Researcher: How does a small protein grip a surface where exposed aromatic and aliphatic side chains lie among charged lysines and glutamates? That is the problem this site on the Acinetobacter molybdopterin synthase catalytic subunit poses.

Target: MTFSRIQDTPLRVESFAPIQQFPQCGGIGVFIGTVRNHHDGQAVQALKYTAYAPVAEKMIRQIEQDIQQKHQVHYVRVIHRVGYLDIGEKAILAIAYAEHRREAFAACEEAVERVKHEVPVWKEEFYLDGTSQFVSGCCIRHDHATV

Starting minibinder: EIVRVRLSDDDGNEMVLEIPLDLLTEEEQRAVRQGGSFTEDVDPDSVLELRYYREDGVLILDISLRRKQ

The two are predicted to dock like this:
């Protein structure tokens, strides 16, 4: 079975586990990013994520492959939720299978970091005062000269 | 061959990526080579506006996320 890396339904960890068995793996790393109730001192009511899926899908797949090779892990998947999310909902999920826990967690951490910095996902924050604002991820800055 | 992908929104945020042309779908690759534009309804409140063109010899894909009125 295949799945999209861009999902408009609630994320479930078990839906993204590998079909193939990895009996040599003794570590499964999971990261779940959830919607917080604040950002930069403002109270957040909800988030909305939007993606251009054709490009986002391919970029996430490339990141997964790069991370598997770099960390010598057997399986890495990252899934990003789109649409409106309430406080506490899962926005991003990463899962990694590795021989040991250290590699699994390192792969999860780097995979999420790369997706948040490199994949075209728009984020809009909705505040308690009824206003909203598109916000950039941590890498979208005035400093576009970074490699 | 590369394509410069520019992302923008209604509140002034921008992001620029450069990707290989072959990461695009065949339809997108044709659109980048020929130029053009289209819109895609992504939900009841938003639309993506895509523009494909060449600027100073560079292939460009602009993707703007717009709020619907």
């Amino acid at each position: 079975m295949t799945f999209s890396r861009i999902q408009d339904t609630p994320l479930r960890v078990e839906s993204f586990a590998p079909i193939q068995q990895f009996p040599q793996c003794g570590g499964i790393g999971v990261f779940i990013g959830t919607v917080r109730n604040h950002h930069d001192g403002q109270a957040v009511q909800a988030l909305k994520y939007t993606a251009y899926a054709p490009v986002a899908e391919k970029m996430i797949r490339q990141i997964e492959q790069d991370i598997q090779q770099k960390h010598q892990v057997h399986y890495v998947r990252v899934i990003h939720r789109v649409g409106y999310l309430d406080i506490g909902e899962k926005a991003i999920l990463a899962i990694a299978y590795a021989e040991h826990r250290r590699e699994a967690f390192a792969a999860c951490e780097e995979a999420v970091e790369r997706v948040k910095h490199e994949v075209p996902v728009w984020k809009e924050e909705f505040y308690l005062d009824g206003t909203s604002q598109f916000v950039s991820g941590c890498c979208i800055r005035h400093d576009h000269a970074t490699v | 061959e590369i394509v410069r992908v520019r992302l923008s929104d209604d509140d002034g945020n921008e992001m620029v990526l450069e990707i290989p042309l072959d990461l695009l779908t065949e339809e997108e690759q044709r659109a980048v080579r020929q130029g053009g534009s289209f819109t895609e309804d992504v939900d009841p409140d938003s639309v993506l506006e895509l523009r494909y063109y060449r600027e100073d010899g560079v292939l460009i894909l602009d993707i703007s996320l717009r709020r619907k009125q």

Modeller: The binder's strands cover the target's Tyr52, Pro120, Trp122 and Phe134, with salt bridges to target Lys48 and Glu124. All structures and binding outcomes here are computed, and none has been measured.

Researcher: What does p.Leu24Phe do in a binder loop?

Modeller: Predicted binding is about unchanged. Phe24 meets target Val55, but the backbone hydrogen bonds from binder residues 23 and 24 to target Lys58 disappear, perhaps offsetting that gain. The start remains the running best.

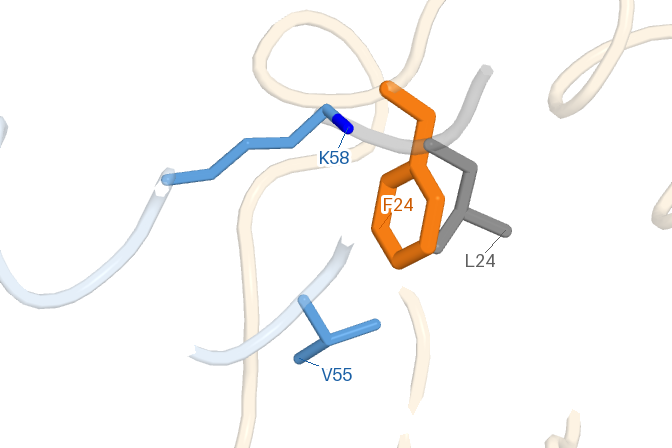
The p.Leu24Phe site near target Val55 and Lys58, with the old side chain gray, the new one orange and target residues blue. Only one of the repeated predictions is pictured each time, with dashes for its possible hydrogen bonds; the text counts only contacts that most of the models share.

Researcher: And p.Leu65Pro with p.Arg67Gln, in the fifth strand?

Modeller: The pair is predicted to bind far worse, with no reliable placement on the target. Binder Leu65 originally covers target Thr50, Trp122 and Phe134, while Arg67 pairs with target Glu124. Proline may disrupt the strand, and glutamine lacks the charge.

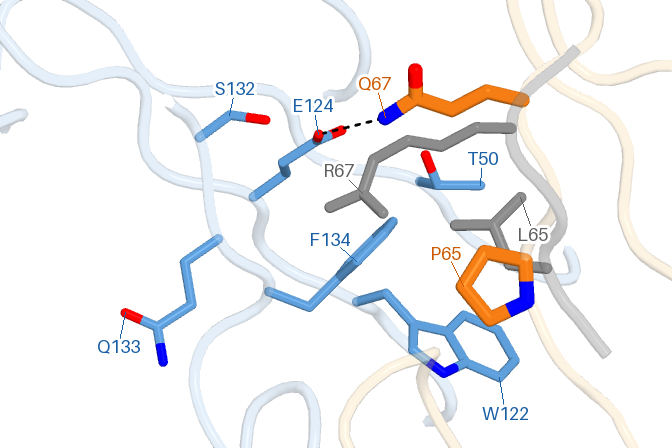
The p.Leu65Pro and p.Arg67Gln sites with target Thr50, Trp122, Glu124 and Phe134.

Researcher: What about p.Met15Phe with p.Asp43Asn?

Modeller: This variant is predicted to bind worse. Binder residue 15, in the second strand, keeps target Ile140 but trades Cys139 for Ser136. In the third strand, neutral Asn43 loses the salt bridge to target Lys48. Either could be responsible.

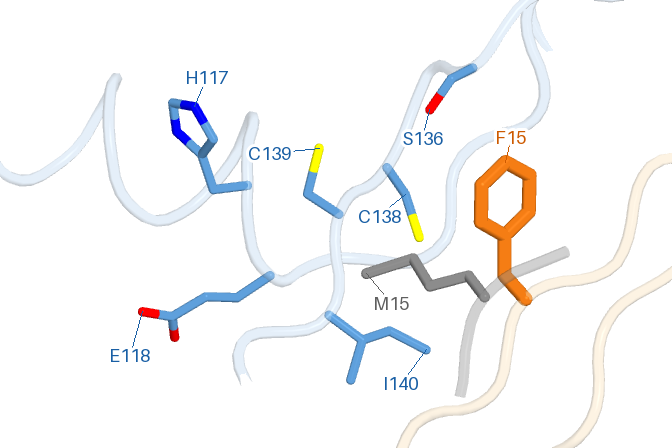
The p.Met15Phe site with target Ser136, Cys139 and Ile140.

Researcher: How do p.Leu7Lys and p.Arg67Ala fare?

Modeller: They are predicted to bind worse. The binder's first-strand Lys7 still lies against target Pro120 and Trp122, but brings charge to a nonpolar patch. Ala67 is too short to reach target Glu124 or Phe134.

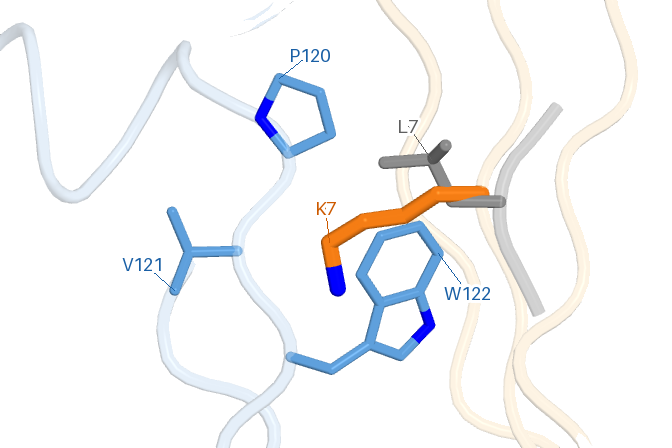
The p.Leu7Lys site with target Pro120 and Trp122.

Researcher: Next comes p.Asp9Phe with p.Asp45Ala.

Modeller: That is predicted to bind far worse. Binder Phe9 adds target Trp122 to its Phe134 contact, yet nearby binder Asp11 and Asn13 lose their hydrogen bonds to the Phe134 backbone. In another binder loop, Ala45 cannot keep the hydrogen bond to target Tyr84.

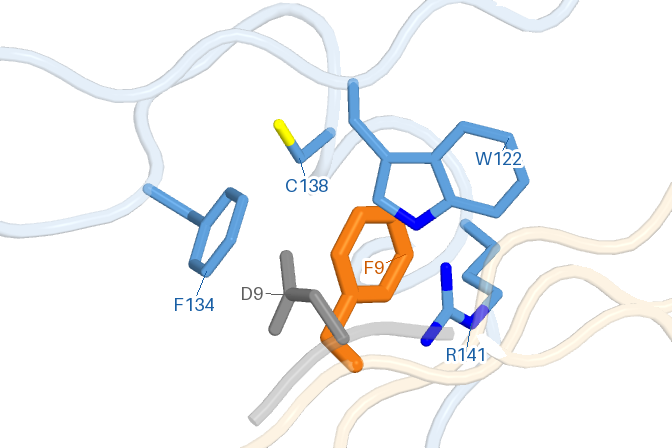
The p.Asp9Phe site with target Trp122 and Phe134.

Researcher: Suppose p.Asp9Phe comes with p.Asp43His instead?

Modeller: Again it is predicted to bind far worse. Binder His43 gives up its salt bridge but hydrogen-bonds to target Thr50 and the Tyr49 backbone, while binder Asp45 pairs with target Lys48. The bonds to target Phe134 vanish as before, casting suspicion on the shared mutation.

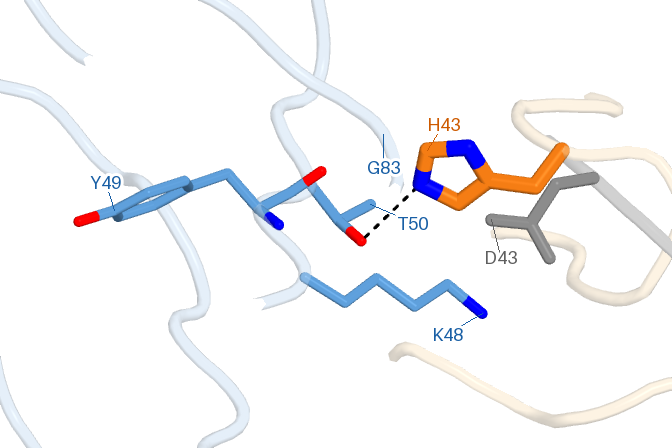
The p.Asp43His site with target Lys48, Tyr49 and Thr50.

Researcher: What follows from p.Leu17Lys with p.Arg67Asn?

Modeller: The design is predicted to bind worse. Binder residue 17, in the second strand, leaves target Met59 and Pro120 for Glu118, plausibly because a charge suits that oily spot poorly. Binder Asn67 retains target Phe134 but forfeits the Glu124 salt bridge.

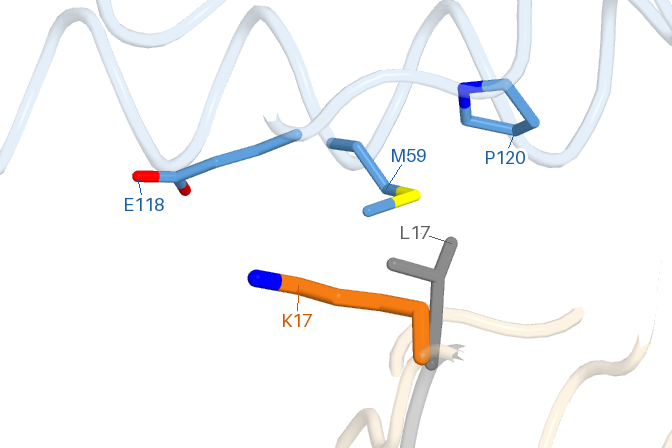
The p.Leu17Lys site with target Met59, Glu118 and Pro120.

Researcher: And p.Leu7Asp with p.Leu48Val?

Modeller: These are predicted to bind worse. Both keep their target neighbours, but binder Asp7 sets a carboxylate against Pro120 and Trp122, and the fourth strand's smaller Val48 may cover Tyr52 and Trp122 less fully. Binder Ile63 loses target Tyr52, although binder Glu40 gains a hydrogen bond to it.

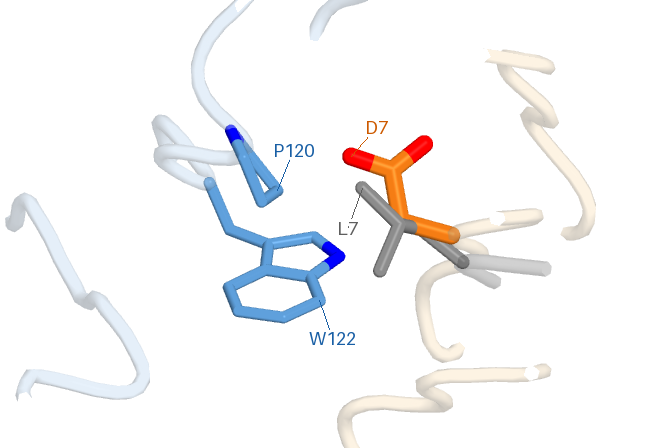
The p.Leu7Asp site with target Pro120 and Trp122.

Researcher: What does p.Leu23Phe do alone?

Modeller: It is predicted to bind better and becomes the running best. In this binder loop, Leu23 offers target Lys58 a backbone hydrogen bond, whereas Phe23 rests against Lys58 and Met59. The ring probably suits their long nonpolar stretches. Binder Asp22 now bonds to Lys58 through its backbone, and binder Ile19 reaches target Val55.

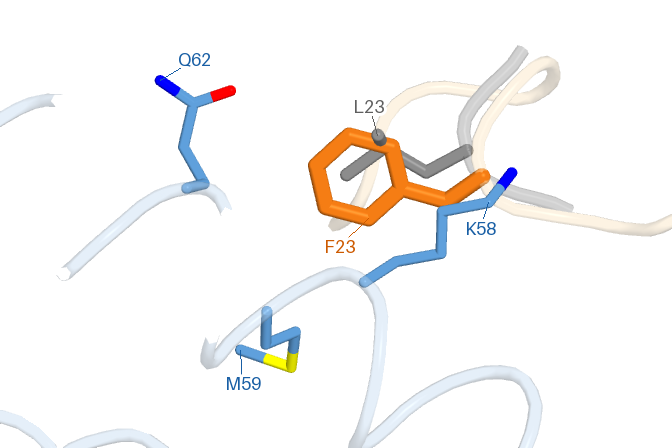
The p.Leu23Phe site with target Lys58, Met59 and Gln62.

Researcher: On that background, what about p.Glu28Asp with p.Glu40Gln?

Modeller: The pair is predicted to bind better, and both join the running best. The binder helix's shorter Asp28 keeps the hydrogen bond to target Tyr52, which third-strand residue 40 only grazes, before and after. Binder Phe23 gains target Gln62 and binder Thr25 gains Pro54, while Asp22's bond goes. The loop may settle differently, but neither mutation can be credited alone.

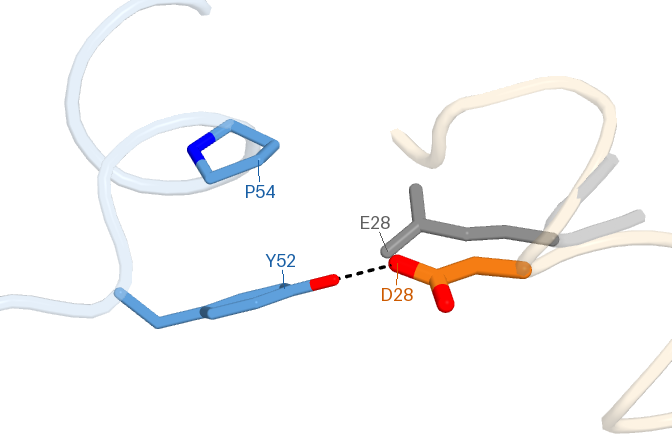
The p.Glu28Asp site with target Tyr52 and Pro54.

Researcher: How about p.Asp11Asn with p.Leu48Tyr?

Modeller: Predicted binding stays about level, so neither is kept. Binder Asn11 preserves the bond to target Phe134 and adds a backbone bond to His142. Binder Tyr48 hydrogen-bonds to the backbone of target Ala51 and Tyr52. Losses may balance this: binder Phe23 leaves target Gln62, and binder Val42 leaves Thr50.

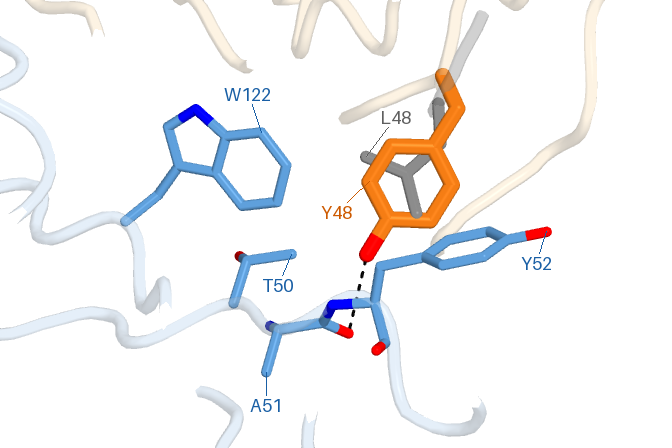
The p.Leu48Tyr site with target Thr50, Ala51, Tyr52 and Trp122.

Researcher: And p.Ser8Arg with p.Val42Ala?

Modeller: Together they are predicted to bind worse. Binder residue 8 bonds to target Trp122 through its backbone, which arginine preserves. Binder Ala42 only skims target Thr50, where valine sits against it, so lost packing is a possible cause.

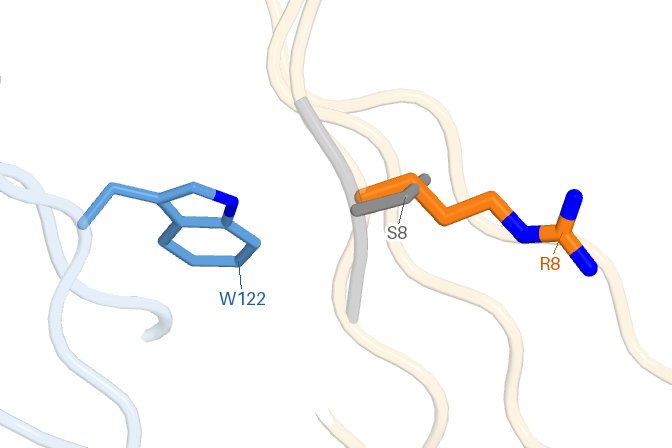
The p.Ser8Arg site with target Trp122.

Researcher: What happens with p.Ile19Val and p.Leu50Lys?

Modeller: They are predicted to bind far worse, and the complex's arrangement becomes uncertain. In the running best, binder strand residues Ile19 and Leu50 touch target Met59 and Tyr52 respectively. Shortening one and charging the other could weaken that nonpolar face or the fold itself.

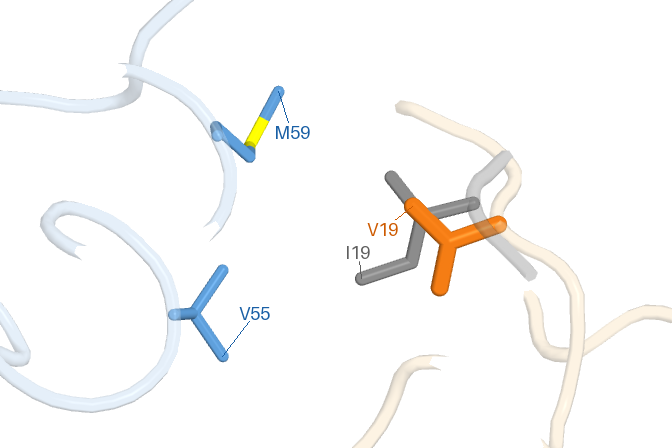
The p.Ile19Val variant laid onto the earlier design's pose, with target Val55 and Met59.

Researcher: What of p.Phe23Arg with p.Leu48Phe?

Modeller: This too is predicted to bind far worse, without a dependable pose. Binder Arg23 would replace a ring with positive charge beside target Lys58. Binder Phe48 might crowd target Tyr52 and Trp122, though the earlier tyrosine variant argues against bulk alone.

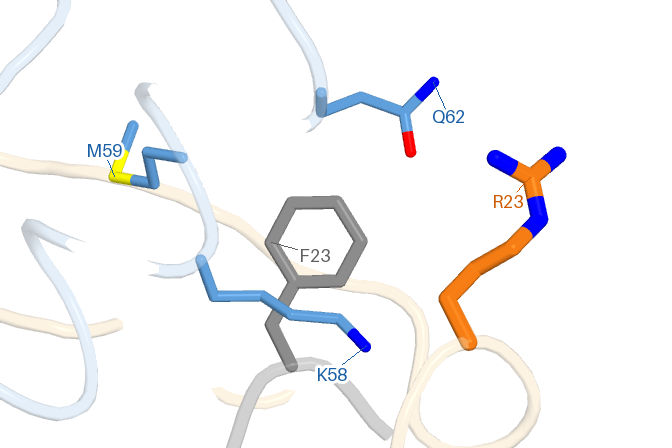
The p.Phe23Arg variant laid onto the earlier design's pose, with target Lys58, Met59 and Gln62.

Researcher: And p.Asp9Leu with p.Val16Leu?

Modeller: The result is predicted to bind far worse. Binder residue 16 stays clear of the target either way. Binder Leu9 trades target Phe134 for Ser136, and binder Asp11 and Asn13 again lose their bonds to Phe134. Every replacement tried for Asp9 shows that loss, suggesting that aspartate shapes the turn presenting them.

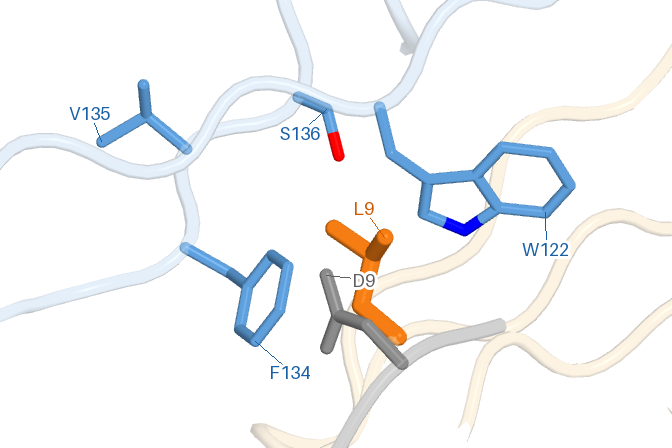
The p.Asp9Leu site with target Trp122, Phe134 and Ser136.

Researcher: How does p.Val5Leu with p.Ser46Leu compare?

Modeller: It is predicted to bind better, and both enter the running best. The binder's first-strand Leu5 brushes target Val55, where valine makes no lasting contact. Fourth-strand Leu46 replaces serine's hydrogen bond to target Lys48 with packing, while binder Asp45 leaves target Tyr84 for a salt bridge to that lysine. Pairing both its hydrocarbon stem and charged tip may help, though the mutations are not separated.

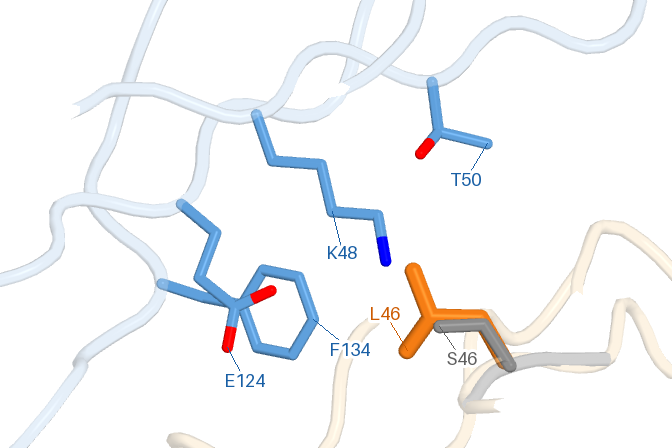
The p.Ser46Leu site with target Lys48, Thr50, Glu124 and Phe134.

Researcher: What about p.Glu26Pro with p.Asp41Pro?

Modeller: Predicted binding hardly changes, and neither is kept. These binder positions, in the helix and third strand, have no persistent target contact before or after.

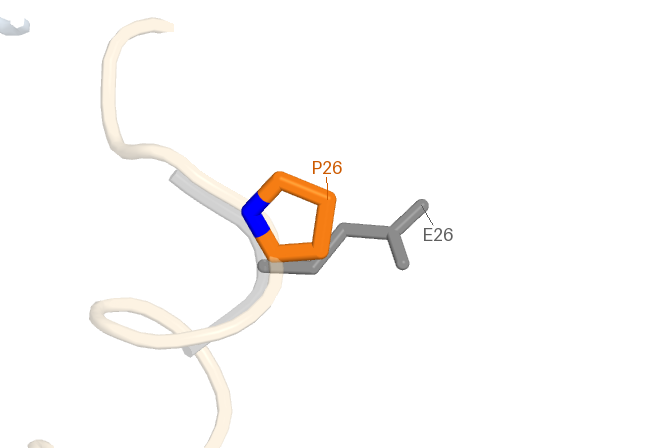
The p.Glu26Pro site, with no target residue close enough to draw.

Researcher: Which design is best overall?

Modeller: The one carrying p.Val5Leu, p.Leu23Phe, p.Glu28Asp, p.Glu40Gln and p.Ser46Leu. It is predicted to bind far better than the start, with a confidently modelled interface.

Final sequence: EIVRLRLSDDDGNEMVLEIPLDFLTEEDQRAVRQGGSFTQDVDPDLVLELRYYREDGVLILDISLRRKQ

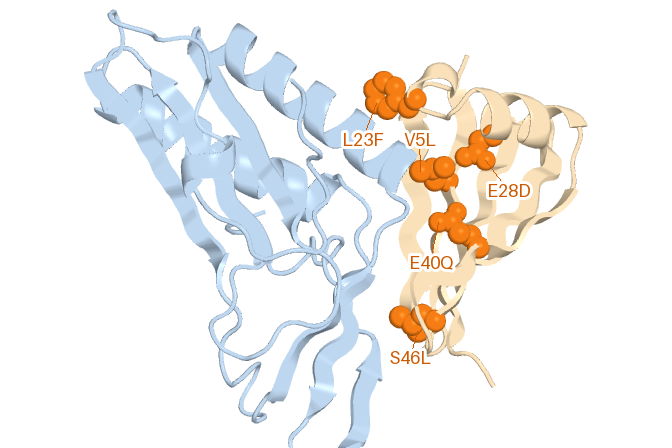
The whole final complex, with the target pale blue, the binder pale orange and side chains that differ from the start as orange spheres.

Researcher: So what does this target want from a binder?

Modeller: The predictions favor a nonpolar face, with binder Leu7, Leu48, Leu50, Ile63 and Leu65 across target Tyr52, Pro120, Trp122 and Phe134. Around target Met59 they favor aliphatic binder residues 17 and 19 and an aromatic ring at 23.

At the edges, they favor binder Asp43, Asp45 and Leu46 around target Lys48, binder Arg67 opposite Glu124, and binder Asp28 bonding to Tyr52. Binder Asp9 appears to help polar residues 11 and 13 hold the target's Phe134 backbone.

They disfavor charges on the nonpolar face, bulky hydrophobic residues at binder position 9, proline at 65 and trimming Val42, although each of those lessons rests on paired mutations.